# Binder notes: a nanobody for an archaeal tryptophan-repeat protein

The patch discussed here poses a mixed chemical problem. A tryptophan and a tyrosine sit side by side on a helix and offer broad aromatic surface, with a serine and a lysine one turn further along. Nearby loops add greasy side chains, but also a glutamine and an aspartate. A binder has to cover the greasy surface without burying polar groups that are left unsatisfied.

The target is a tryptophan repeat gene family protein from an archaeon; the sequence used may be only one domain of it.

Target sequence: MKFNYKTSMSENFIRENHDKVNWDLICMYQKLSEEFIREFQDKVEWLSVSKFQTLSEVFIREFTNRVKWDRISCYQKLSEEFIREFQDKVDWYYISKYQKLSKDFKIK

The patch comprises Trp92, Tyr93, Ser96 and Lys97 on helices, and Gln87, Asp88, Leu101, Phe105 and Ile107 in loops.

The binder is a nanobody, which would reach the target mainly through its three variable loops, CDR1, CDR2 and CDR3. Its residues are numbered sequentially along the chain, not by an antibody scheme.

Starting nanobody: QVQLVESGGGLVQPGGSLRLSCAASGFTDSLGFLGWFRQDPGKEREFVAALLTVIGLTAYADSVKGRFTISRDNAKNTLYLQMNNPKPEDTAVYYCARLRSFRLTARESDVDYWGQGTQVTVSS

Backbone model:
Amino acid sequence: MKFNYKTSMSENFIRENHDKVNWDLICMYQKLSEEFIREFQDKVEWLSVSKFQTLSEVFIREFTNRVKWDRISCYQKLSEEFIREFQDKVDWYYISKYQKLSKDFKIK
Amino acid sequence: QVQLVESGGGLVQPGGSLRLSCAASGFTDSLGFLGWFRQDPGKEREFVAALLTVIGLTAYADSVKGRFTISRDNAKNTLYLQMNNPKPEDTAVYYCARLRSFRLTARESDVDYWGQGTQVTVSS
């Protein structure tokens, strides 16, 4: 079966075809809920999830060892407190370039 | 040719101060963390302080916070460690270092380039 990854696919359709789809292309082109990503955490491509999906800080915290921190640092919107909490995991080049840090930001 | 050259080590009394210098040369990629590690005999080198050269962001080991200050002279490409109120437990060989990546880790295995080290001795 050939899938058109650039048009919207429902989560139910993806679930029914979970063993047939290309998960990198799913994560790249489809908007996935965090609950769906959690359900398929062993099938999703975590670099694409970290880059292309919008992730909450709560979700990133849950999947600290799965997410790709250079992509999180570059593409996700992070609060200063979250950055401070994960100061040993974030990529400081991308944080300094793509995140908004206050003038008085300090690492704890 | 990449070089880190430390200077300013020596004997200091408790309650005094000492400033270490590190002349950095030969780097074609000017971005990342520069920092200081220190070593007791028979132990791994431990993190002291680091500075992210792009924005001047600083980080310190808990044992030195409030007493040591890392800074950089942009004109001279020189990194400093100002050691105020040193204690006998600060006695160590101090190394200037450049971290391999933009990650702030306290591990010596993440260091790209080391200086030769300079001895600091805090008398009791």

Structures and binding outcomes alike were computed by a model, not measured in the laboratory. The starting design had no reliable predicted pose, so its contacts could not be described. Each round below was compared with the best design so far.

## Round 1: L31I/L52I/L104P

I'd call L31I/L52I/L104P a loser for predicted binding to the target. The best design so far stayed as it was.

The three substitutions fell in CDR1, CDR2 and CDR3 respectively. Two exchanged one aliphatic side chain for another of the same size, while L104P put a rigid proline in CDR3. Neither the old nor the new design had a dependable pose, so no contacts explain the result, and the three effects cannot be separated.

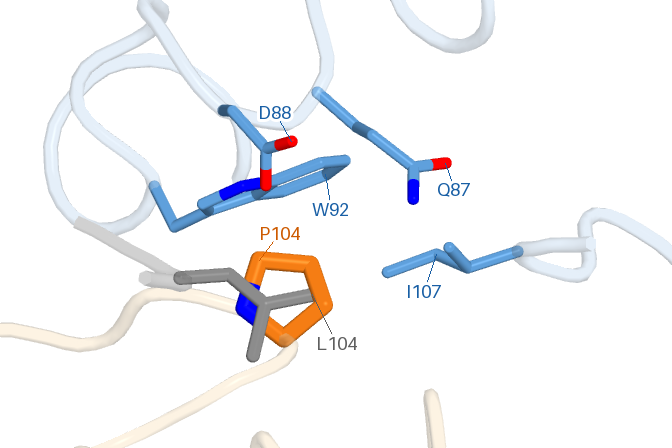
Close-up of L104P, with the old side chain in gray, the new one in orange and the target's Gln87, Asp88, Trp92 and Ile107 in blue. Dashes in these pictures mark polar contacts in a single prediction; the text counts only contacts that most of the models share.

## Round 2: L57W/F102N

Predicted binding with L57W/F102N worsened, and the starting design remained the best so far.

L57W placed a large aromatic in CDR2, and F102N replaced an aromatic in CDR3 with a small polar side chain. The loss of greasy surface at 102 may have hurt against such an aromatic patch. That is only an inference, since again neither design had a pose clear enough to read.

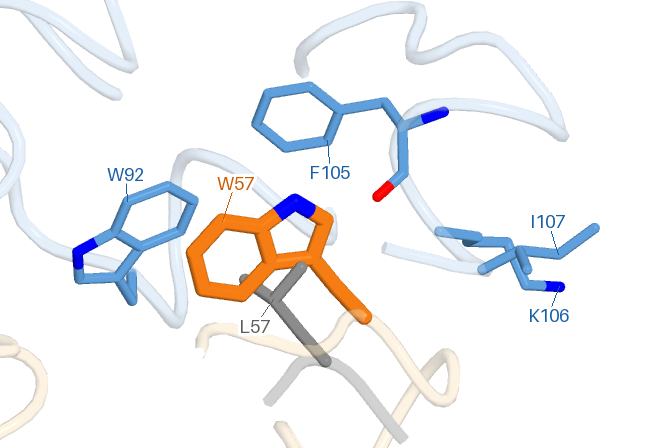
Close-up of L57W, with the target's Trp92, Phe105, Lys106 and Ile107.

## Round 3: L31I/V54N/L57V

With L31I/V54N/L57V, the binder appeared, by prediction, to bind the target more tightly. All three substitutions were carried forward as the new best design so far.

This design also had a pose that could be read. In CDR1, Ile31 rested against the target's Tyr93. In CDR2, Asn54 formed a hydrogen bond to Ser96, and Val57 packed against Trp92, Phe105 and Ile107. The combination plausibly suited the patch because it paired aliphatic side chains with greasy target residues and a polar one with a serine. The round does not show which substitution mattered most.

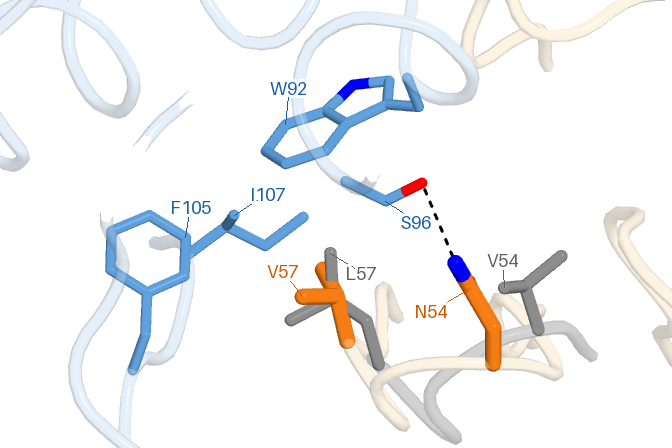
Close-up of L57V and V54N, with the target's Trp92, Ser96, Phe105 and Ile107.

## Round 4: L52I/L104P

The outcome of L52I/L104P was no real change in predicted binding to the target, so the pair was not carried forward.

Leu52 had packed on the target's Trp92, and Ile52 did the same. Leu104 had only come near Gln87, Asp88, Trp92 and Ile107, whereas Pro104 packed on Gln87 and Ile107. Elsewhere there was a trade. Ile31 gained packing on Lys97 and Phe33 gained packing on Tyr93, but Phe102 lost both its packing on Tyr93 and a backbone-to-backbone hydrogen bond with Trp92. Asn54 now bonded to the backbone of Ser96. These gains and losses may have roughly cancelled.

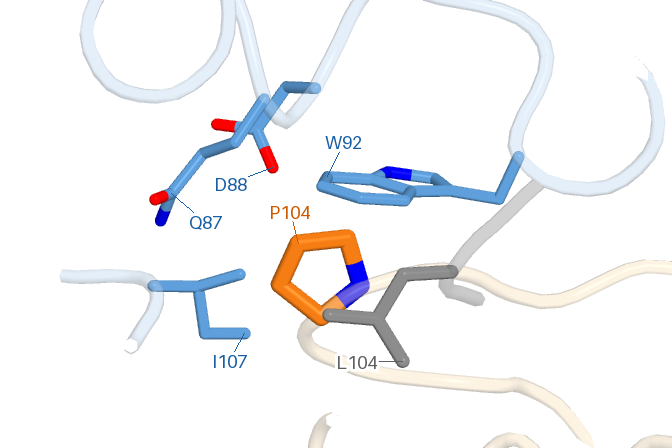
Close-up of L104P, with the old binder laid onto the new pose and the target's Gln87, Asp88, Trp92 and Ile107.

## Round 5: L52P/N54G/V57I

L52P/N54G/V57I vs. the best design so far: far weaker, by prediction. None of the three was kept.

All three lay in CDR2, and all replaced residues in contact with the target. Leu52 had packed on Trp92, Asn54 had bonded to Ser96, and Val57 had covered Trp92, Phe105 and Ile107. The variant had no trustworthy pose, so its new contacts are unknown. Glycine has no side chain with which to replace asparagine's hydrogen bond, which may be part of the loss, though the other two changes could also have contributed.

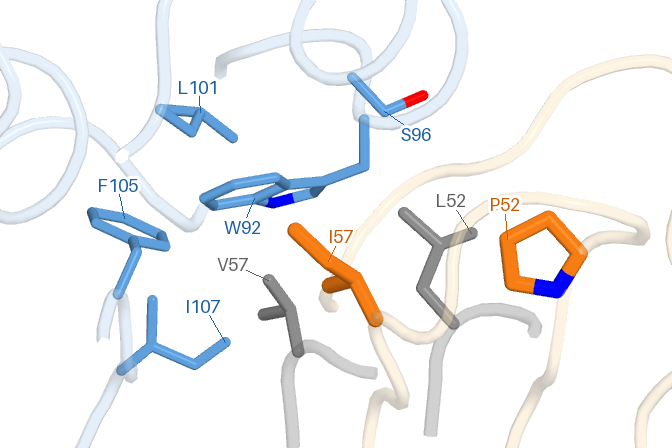
Close-up of V57I and L52P, with the target's Trp92, Ser96, Leu101, Phe105 and Ile107.

## Round 6: S30D/L52I

I'd call S30D/L52I a clear loser for predicted binding to the target. The best design so far was unchanged.

Ser30, in CDR1, had made no steady contact with the target, while Leu52 had packed on Trp92. The predicted pose was lost. The contacts do not explain so large a drop: L52I had kept its packing on Trp92 in round 4, and Ser30 had no contact to lose. The round cannot say whether S30D or the pairing was at fault.

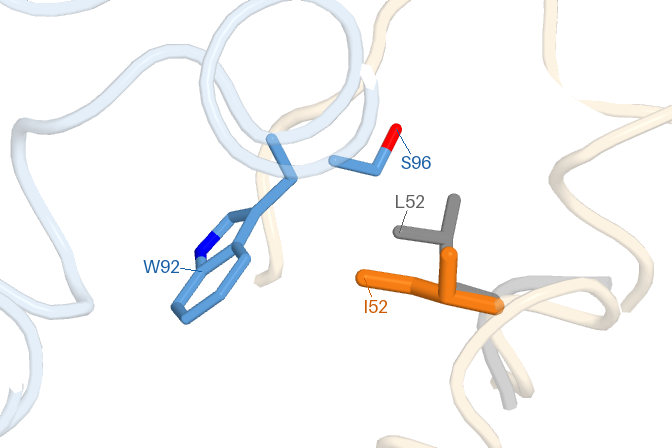
Close-up of L52I, with the target's Trp92 and Ser96.

## Round 7: I55L/F102W/L104F

Predicted binding with I55L/F102W/L104F worsened, and the substitutions were dropped.

Here the pose survived. Leu55 still packed on the target's Ser96, as Ile55 had. Trp102 kept the backbone-to-backbone hydrogen bond with Trp92 and the packing on Trp92 and Tyr93, but lost Phe102's packing on Asp91. Phe104 packed on Ile107, and Phe33 gained contact there too. In exchange, Ile31 came away from Tyr93 and Val57 from Trp92. The larger CDR3 aromatics may have taken up room at the expense of the other two loops.

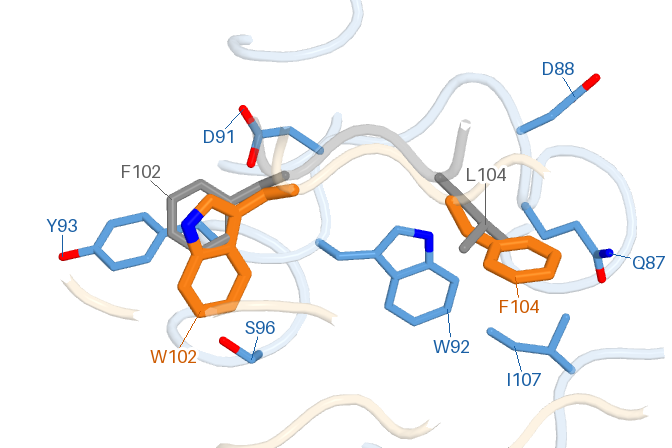
Close-up of F102W and L104F, with the target's Gln87, Asp88, Asp91, Trp92, Tyr93, Ser96 and Ile107.

## Round 8: F102Y/L104P

With F102Y/L104P, the binder appeared to bind the target far less tightly, according to the prediction. The best design so far kept Phe102 and Leu104.

Phe102 had packed on the target's Asp91, Trp92 and Tyr93 and shared a backbone-to-backbone hydrogen bond with Trp92. Leu104 had been only loosely placed near the target. No reliable pose remained after the change. L104P had been harmless beside L52I in round 4, so suspicion falls on F102Y, whose added hydroxyl may not have suited a greasy contact. The pair was not separated, however.

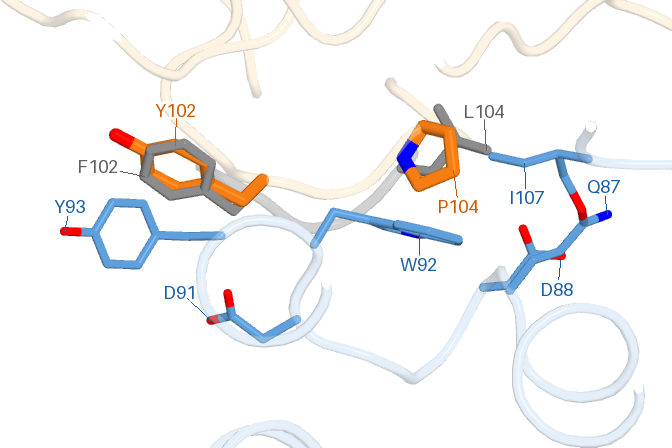
Close-up of F102Y and L104P, with the target's Gln87, Asp88, Asp91, Trp92, Tyr93 and Ile107.

## Round 9: L52H/N54D/R103Y

The outcome of L52H/N54D/R103Y was a large loss of predicted binding to the target, and nothing was carried forward.

Leu52 had packed on the target's Trp92 and Asn54 had bonded to Ser96. Arg103, in CDR3, had hovered near Trp69, Asp70, Lys89, Val90 and Asp91 without a firm contact. The variant's pose could not be trusted. Histidine is more polar than leucine and may have been a poorer partner for Trp92, but the other two changes were just as exposed to blame.

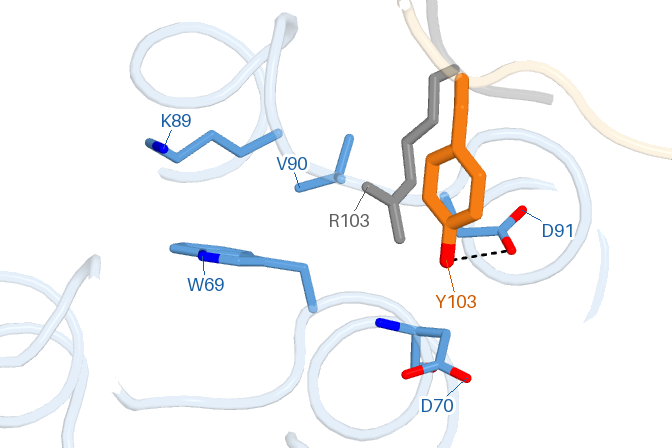
Close-up of R103Y, with the target's Trp69, Asp70, Lys89, Val90 and Asp91.

## Round 10: N54G/V57I/R103K

N54G/V57I/R103K vs. the best design so far: far weaker, by prediction. The design stayed as it was.

N54G and V57I had already failed together in round 5, alongside L52P. Here they failed without it, so that proline was not needed for a large loss. Asn54's hydrogen bond to the target's Ser96 was again at stake, as was Val57's packing on Trp92, Phe105 and Ile107. R103K kept the positive charge near Asp70 and Asp91. No clear pose was predicted, and the missing side chain at 54 remains a plausible, unproven reason.

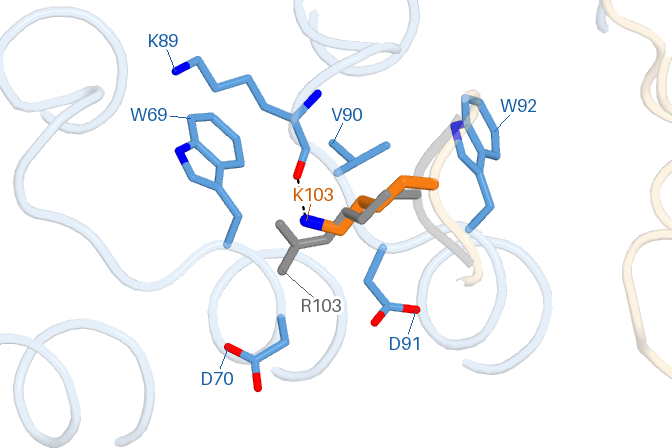
Close-up of R103K, with the target's Trp69, Asp70, Lys89, Val90, Asp91 and Trp92.

## Round 11: I31V/R103F/L104W

I'd call I31V/R103F/L104W a heavy loser for predicted binding to the target. None of it was retained.

Ile31 had packed on the target's Tyr93, and valine is a shorter version of the same kind of side chain. Arg103 and Leu104 had both sat close to the target without firm contact, and both became large aromatics. The pose was lost. R103F removed a positive charge near the target's Asp70 and Asp91, which may have contributed, but the three changes cannot be told apart.

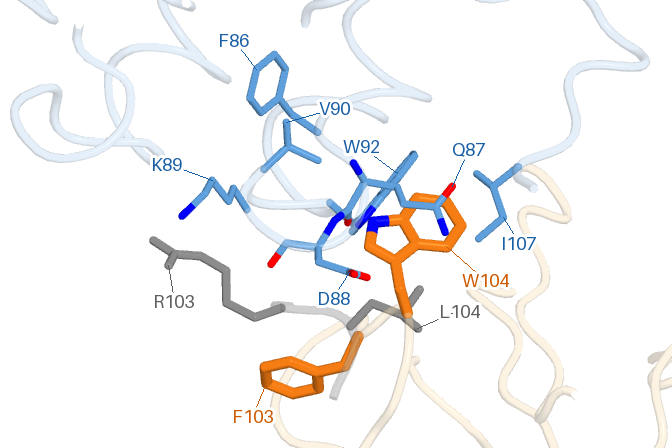
Close-up of L104W and R103F, with the variant laid onto the earlier design's pose and the target's Phe86, Gln87, Asp88, Lys89, Val90, Trp92 and Ile107.

## Round 12: G32N/L52I/L104P

Predicted binding with G32N/L52I/L104P improved. All three substitutions entered the new best design so far.

Ile52 kept the packing on the target's Trp92, and Pro104 settled on Gln87 and Ile107. The other shifts largely repeated round 4, where L52I/L104P alone had made no difference. Two things were new: G32N, and a hydrogen bond from the binder's Asp29 to Tyr93. That comparison points to G32N as the source of the gain. Asn32 itself had no steady contact with the target, so its help was probably indirect, perhaps through the shape of CDR1.

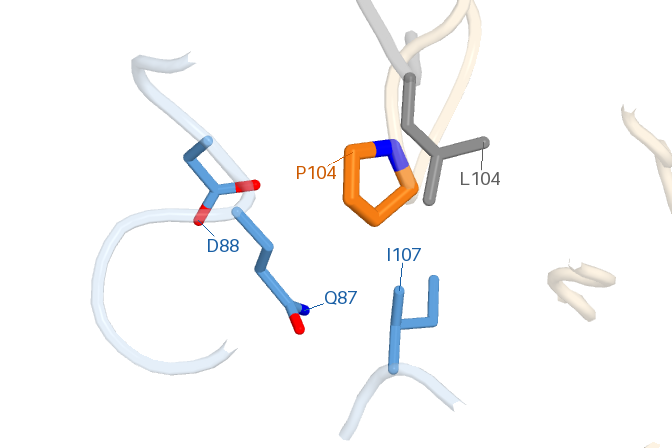
Close-up of L104P, with the old binder laid onto the new pose and the target's Gln87, Asp88 and Ile107.

## Round 13: N54S/A106L/R107S

With N54S/A106L/R107S, the binder appeared, by prediction, to bind the target less tightly. The best design so far kept Asn54, Ala106 and Arg107.

Asn54 had bonded to the backbone of the target's Ser96, while Ser54 merely came near that residue. Serine's shorter side chain may not have reached as well. In CDR1, Asp29 lost its hydrogen bond to Tyr93, and Ile31 lost its packing on Tyr93 and Lys97, with only a new Asn32 contact on Tyr93 in return. Residues 106 and 107, in CDR3, had no steady target contact before or after.

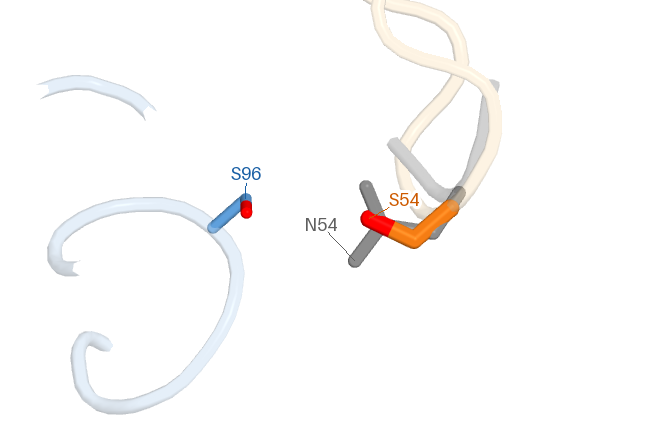
Close-up of N54S, with the target's Ser96.

## Round 14: I31L/V57Y/P104L

The outcome of I31L/V57Y/P104L was a large loss of predicted binding to the target, and the design was left unchanged.

Each position had been in use: Ile31 against the target's Tyr93 and Lys97, Val57 against Phe105, and Pro104 against Gln87 and Ile107. No dependable pose followed. Tyrosine is far bulkier than valine and may not have fitted at 57. The two returns to leucine, at 31 and 104, could also have played a part.

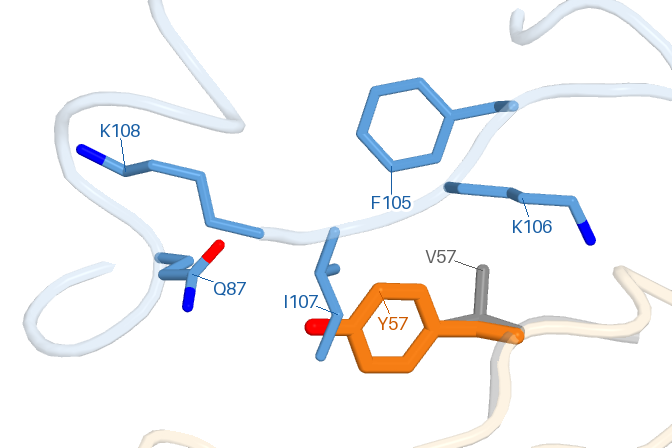
Close-up of V57Y, with the variant laid onto the earlier design's pose and the target's Gln87, Phe105, Lys106, Ile107 and Lys108.

## Round 15: N54Q/T58F/F102Y

N54Q/T58F/F102Y vs. the best design so far: far weaker, by prediction. All three were discarded.

Asn54 had bonded to the backbone of the target's Ser96, Phe102 had packed on Trp92, and Thr58, in CDR2, had been only close to Ile107. The pose was lost. Glutamine carries the same amide as asparagine on a longer side chain, and that extra length may have disturbed the hydrogen bond. F102Y had also been present in the round 8 failure, so it remains a suspect too.

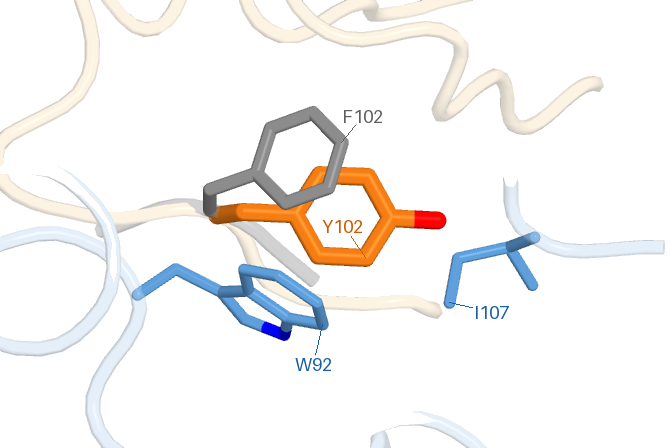
Close-up of F102Y, with the target's Trp92 and Ile107.

## Round 16: F33W/I55V/P104V

I'd call F33W/I55V/P104V a severe loser for predicted binding to the target. The best design so far stood.

Phe33, in CDR1, had packed on the target's Trp92 and Tyr93, Ile55 on Ser96, and Pro104 on Gln87 and Ile107. All three replacements were hydrophobic, so a loss of greasy character is an unlikely cause. Size may have mattered more, since tryptophan is larger than phenylalanine and valine smaller than isoleucine. Without a reliable pose, that stays a guess.

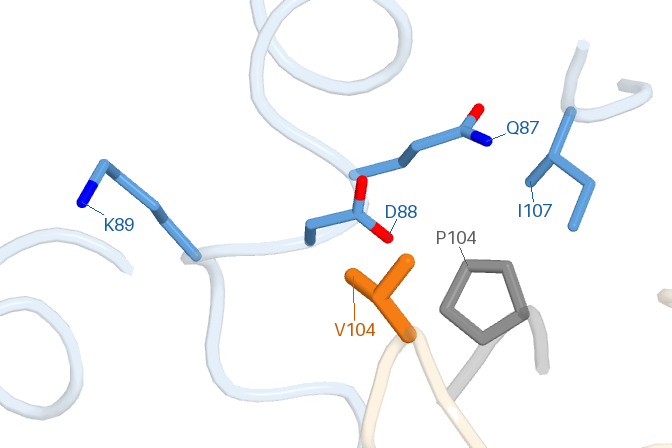
Close-up of P104V, with the variant laid onto the earlier design's pose and the target's Gln87, Asp88, Lys89 and Ile107.

## Round 17: S30D/A106L

Predicted binding with S30D/A106L held, with no real change, and the pair was not carried forward.

Neither residue 30 nor residue 106 made steady contact with the target, before or after. The one listed difference was that Pro104 also packed on Asp88. With so little altered at the interface, an even result is unsurprising. It also shows that S30D need not be harmful, despite its presence in round 6.

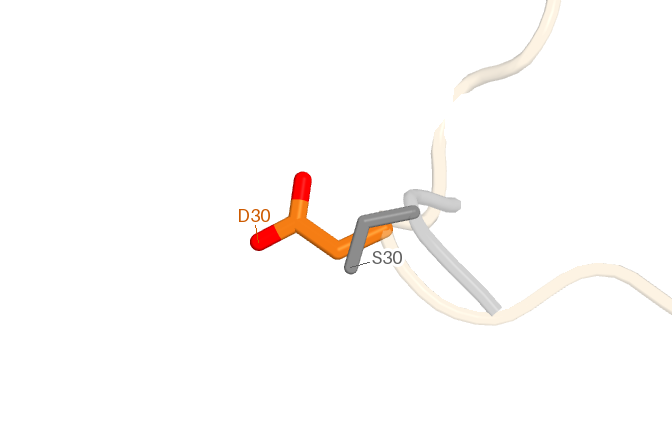
Close-up of S30D, where no target residue is close enough to be drawn.

## Round 18: S30D/S101I

With S30D/S101I, the binder appeared to bind the target more tightly, again as a prediction. Both substitutions were carried forward.

Residue 101 lies in CDR3, and neither it nor residue 30 had steady contact with the target in either design. The contacts therefore do not explain the gain. S30D had made no difference beside A106L, which hints that S101I contributed, but S101I was never tried alone.

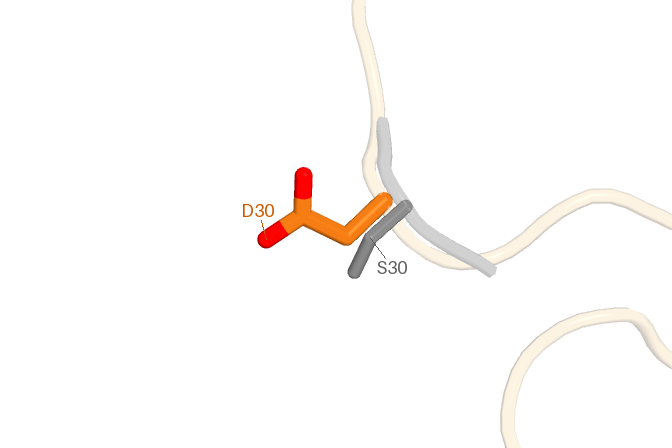
Close-up of S30D, where no target residue is close enough to be drawn.

## The best design overall

The design from round 18 was the best overall, and its predicted binding was far stronger than that of the starting nanobody. It carried S30D, L31I, G32N, L52I, V54N, L57V, S101I and L104P. Its modelled interface deserves only moderate confidence, and whether it really binds is unknown.

Final nanobody: QVQLVESGGGLVQPGGSLRLSCAASGFTDDINFLGWFRQDPGKEREFVAALITNIGVTAYADSVKGRFTISRDNAKNTLYLQMNNPKPEDTAVYYCARLRIFRPTARESDVDYWGQGTQVTVSS

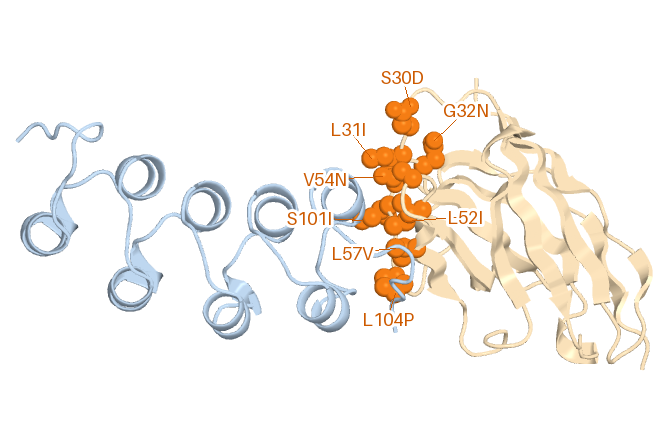
The whole final complex, with the target in pale blue, the binder in pale orange, and side chains that differ from the start as orange spheres.

## What this target wants from a binder

The predictions favor a mostly greasy interface centered on the target's Trp92 and Tyr93, with a few well-placed polar contacts. In CDR1, they favor isoleucine at 31 and phenylalanine at 33, with Asp29 free to bond to Tyr93. Asn32 appears to help without touching the target.

In CDR2, position 52 wants an aliphatic side chain against Trp92. Leucine and isoleucine both served, while proline and histidine appeared only in large losses. Position 54 favors asparagine: glycine, aspartate, serine and glutamine all came with weaker predictions, though always in company. Valine at 57 and isoleucine at 55 are the safest choices, and large aromatics at 57 are best avoided.

In CDR3, phenylalanine is favored at 102. Tyrosine was present in two large losses, and tryptophan and asparagine in plain ones. Proline at 104 can pack on Gln87 and Ile107, and the larger aromatics tried there did not help. Arg103 is best left alone, since every round that changed it lost heavily, although none changed it by itself.

Context matters as much as any single residue. L31I, L52I and L104P lost together in the starting design, yet all three are in the final one. Changes away from the contacts, such as S101I, can also accompany a gain that the interface does not explain, so such positions are worth testing one at a time.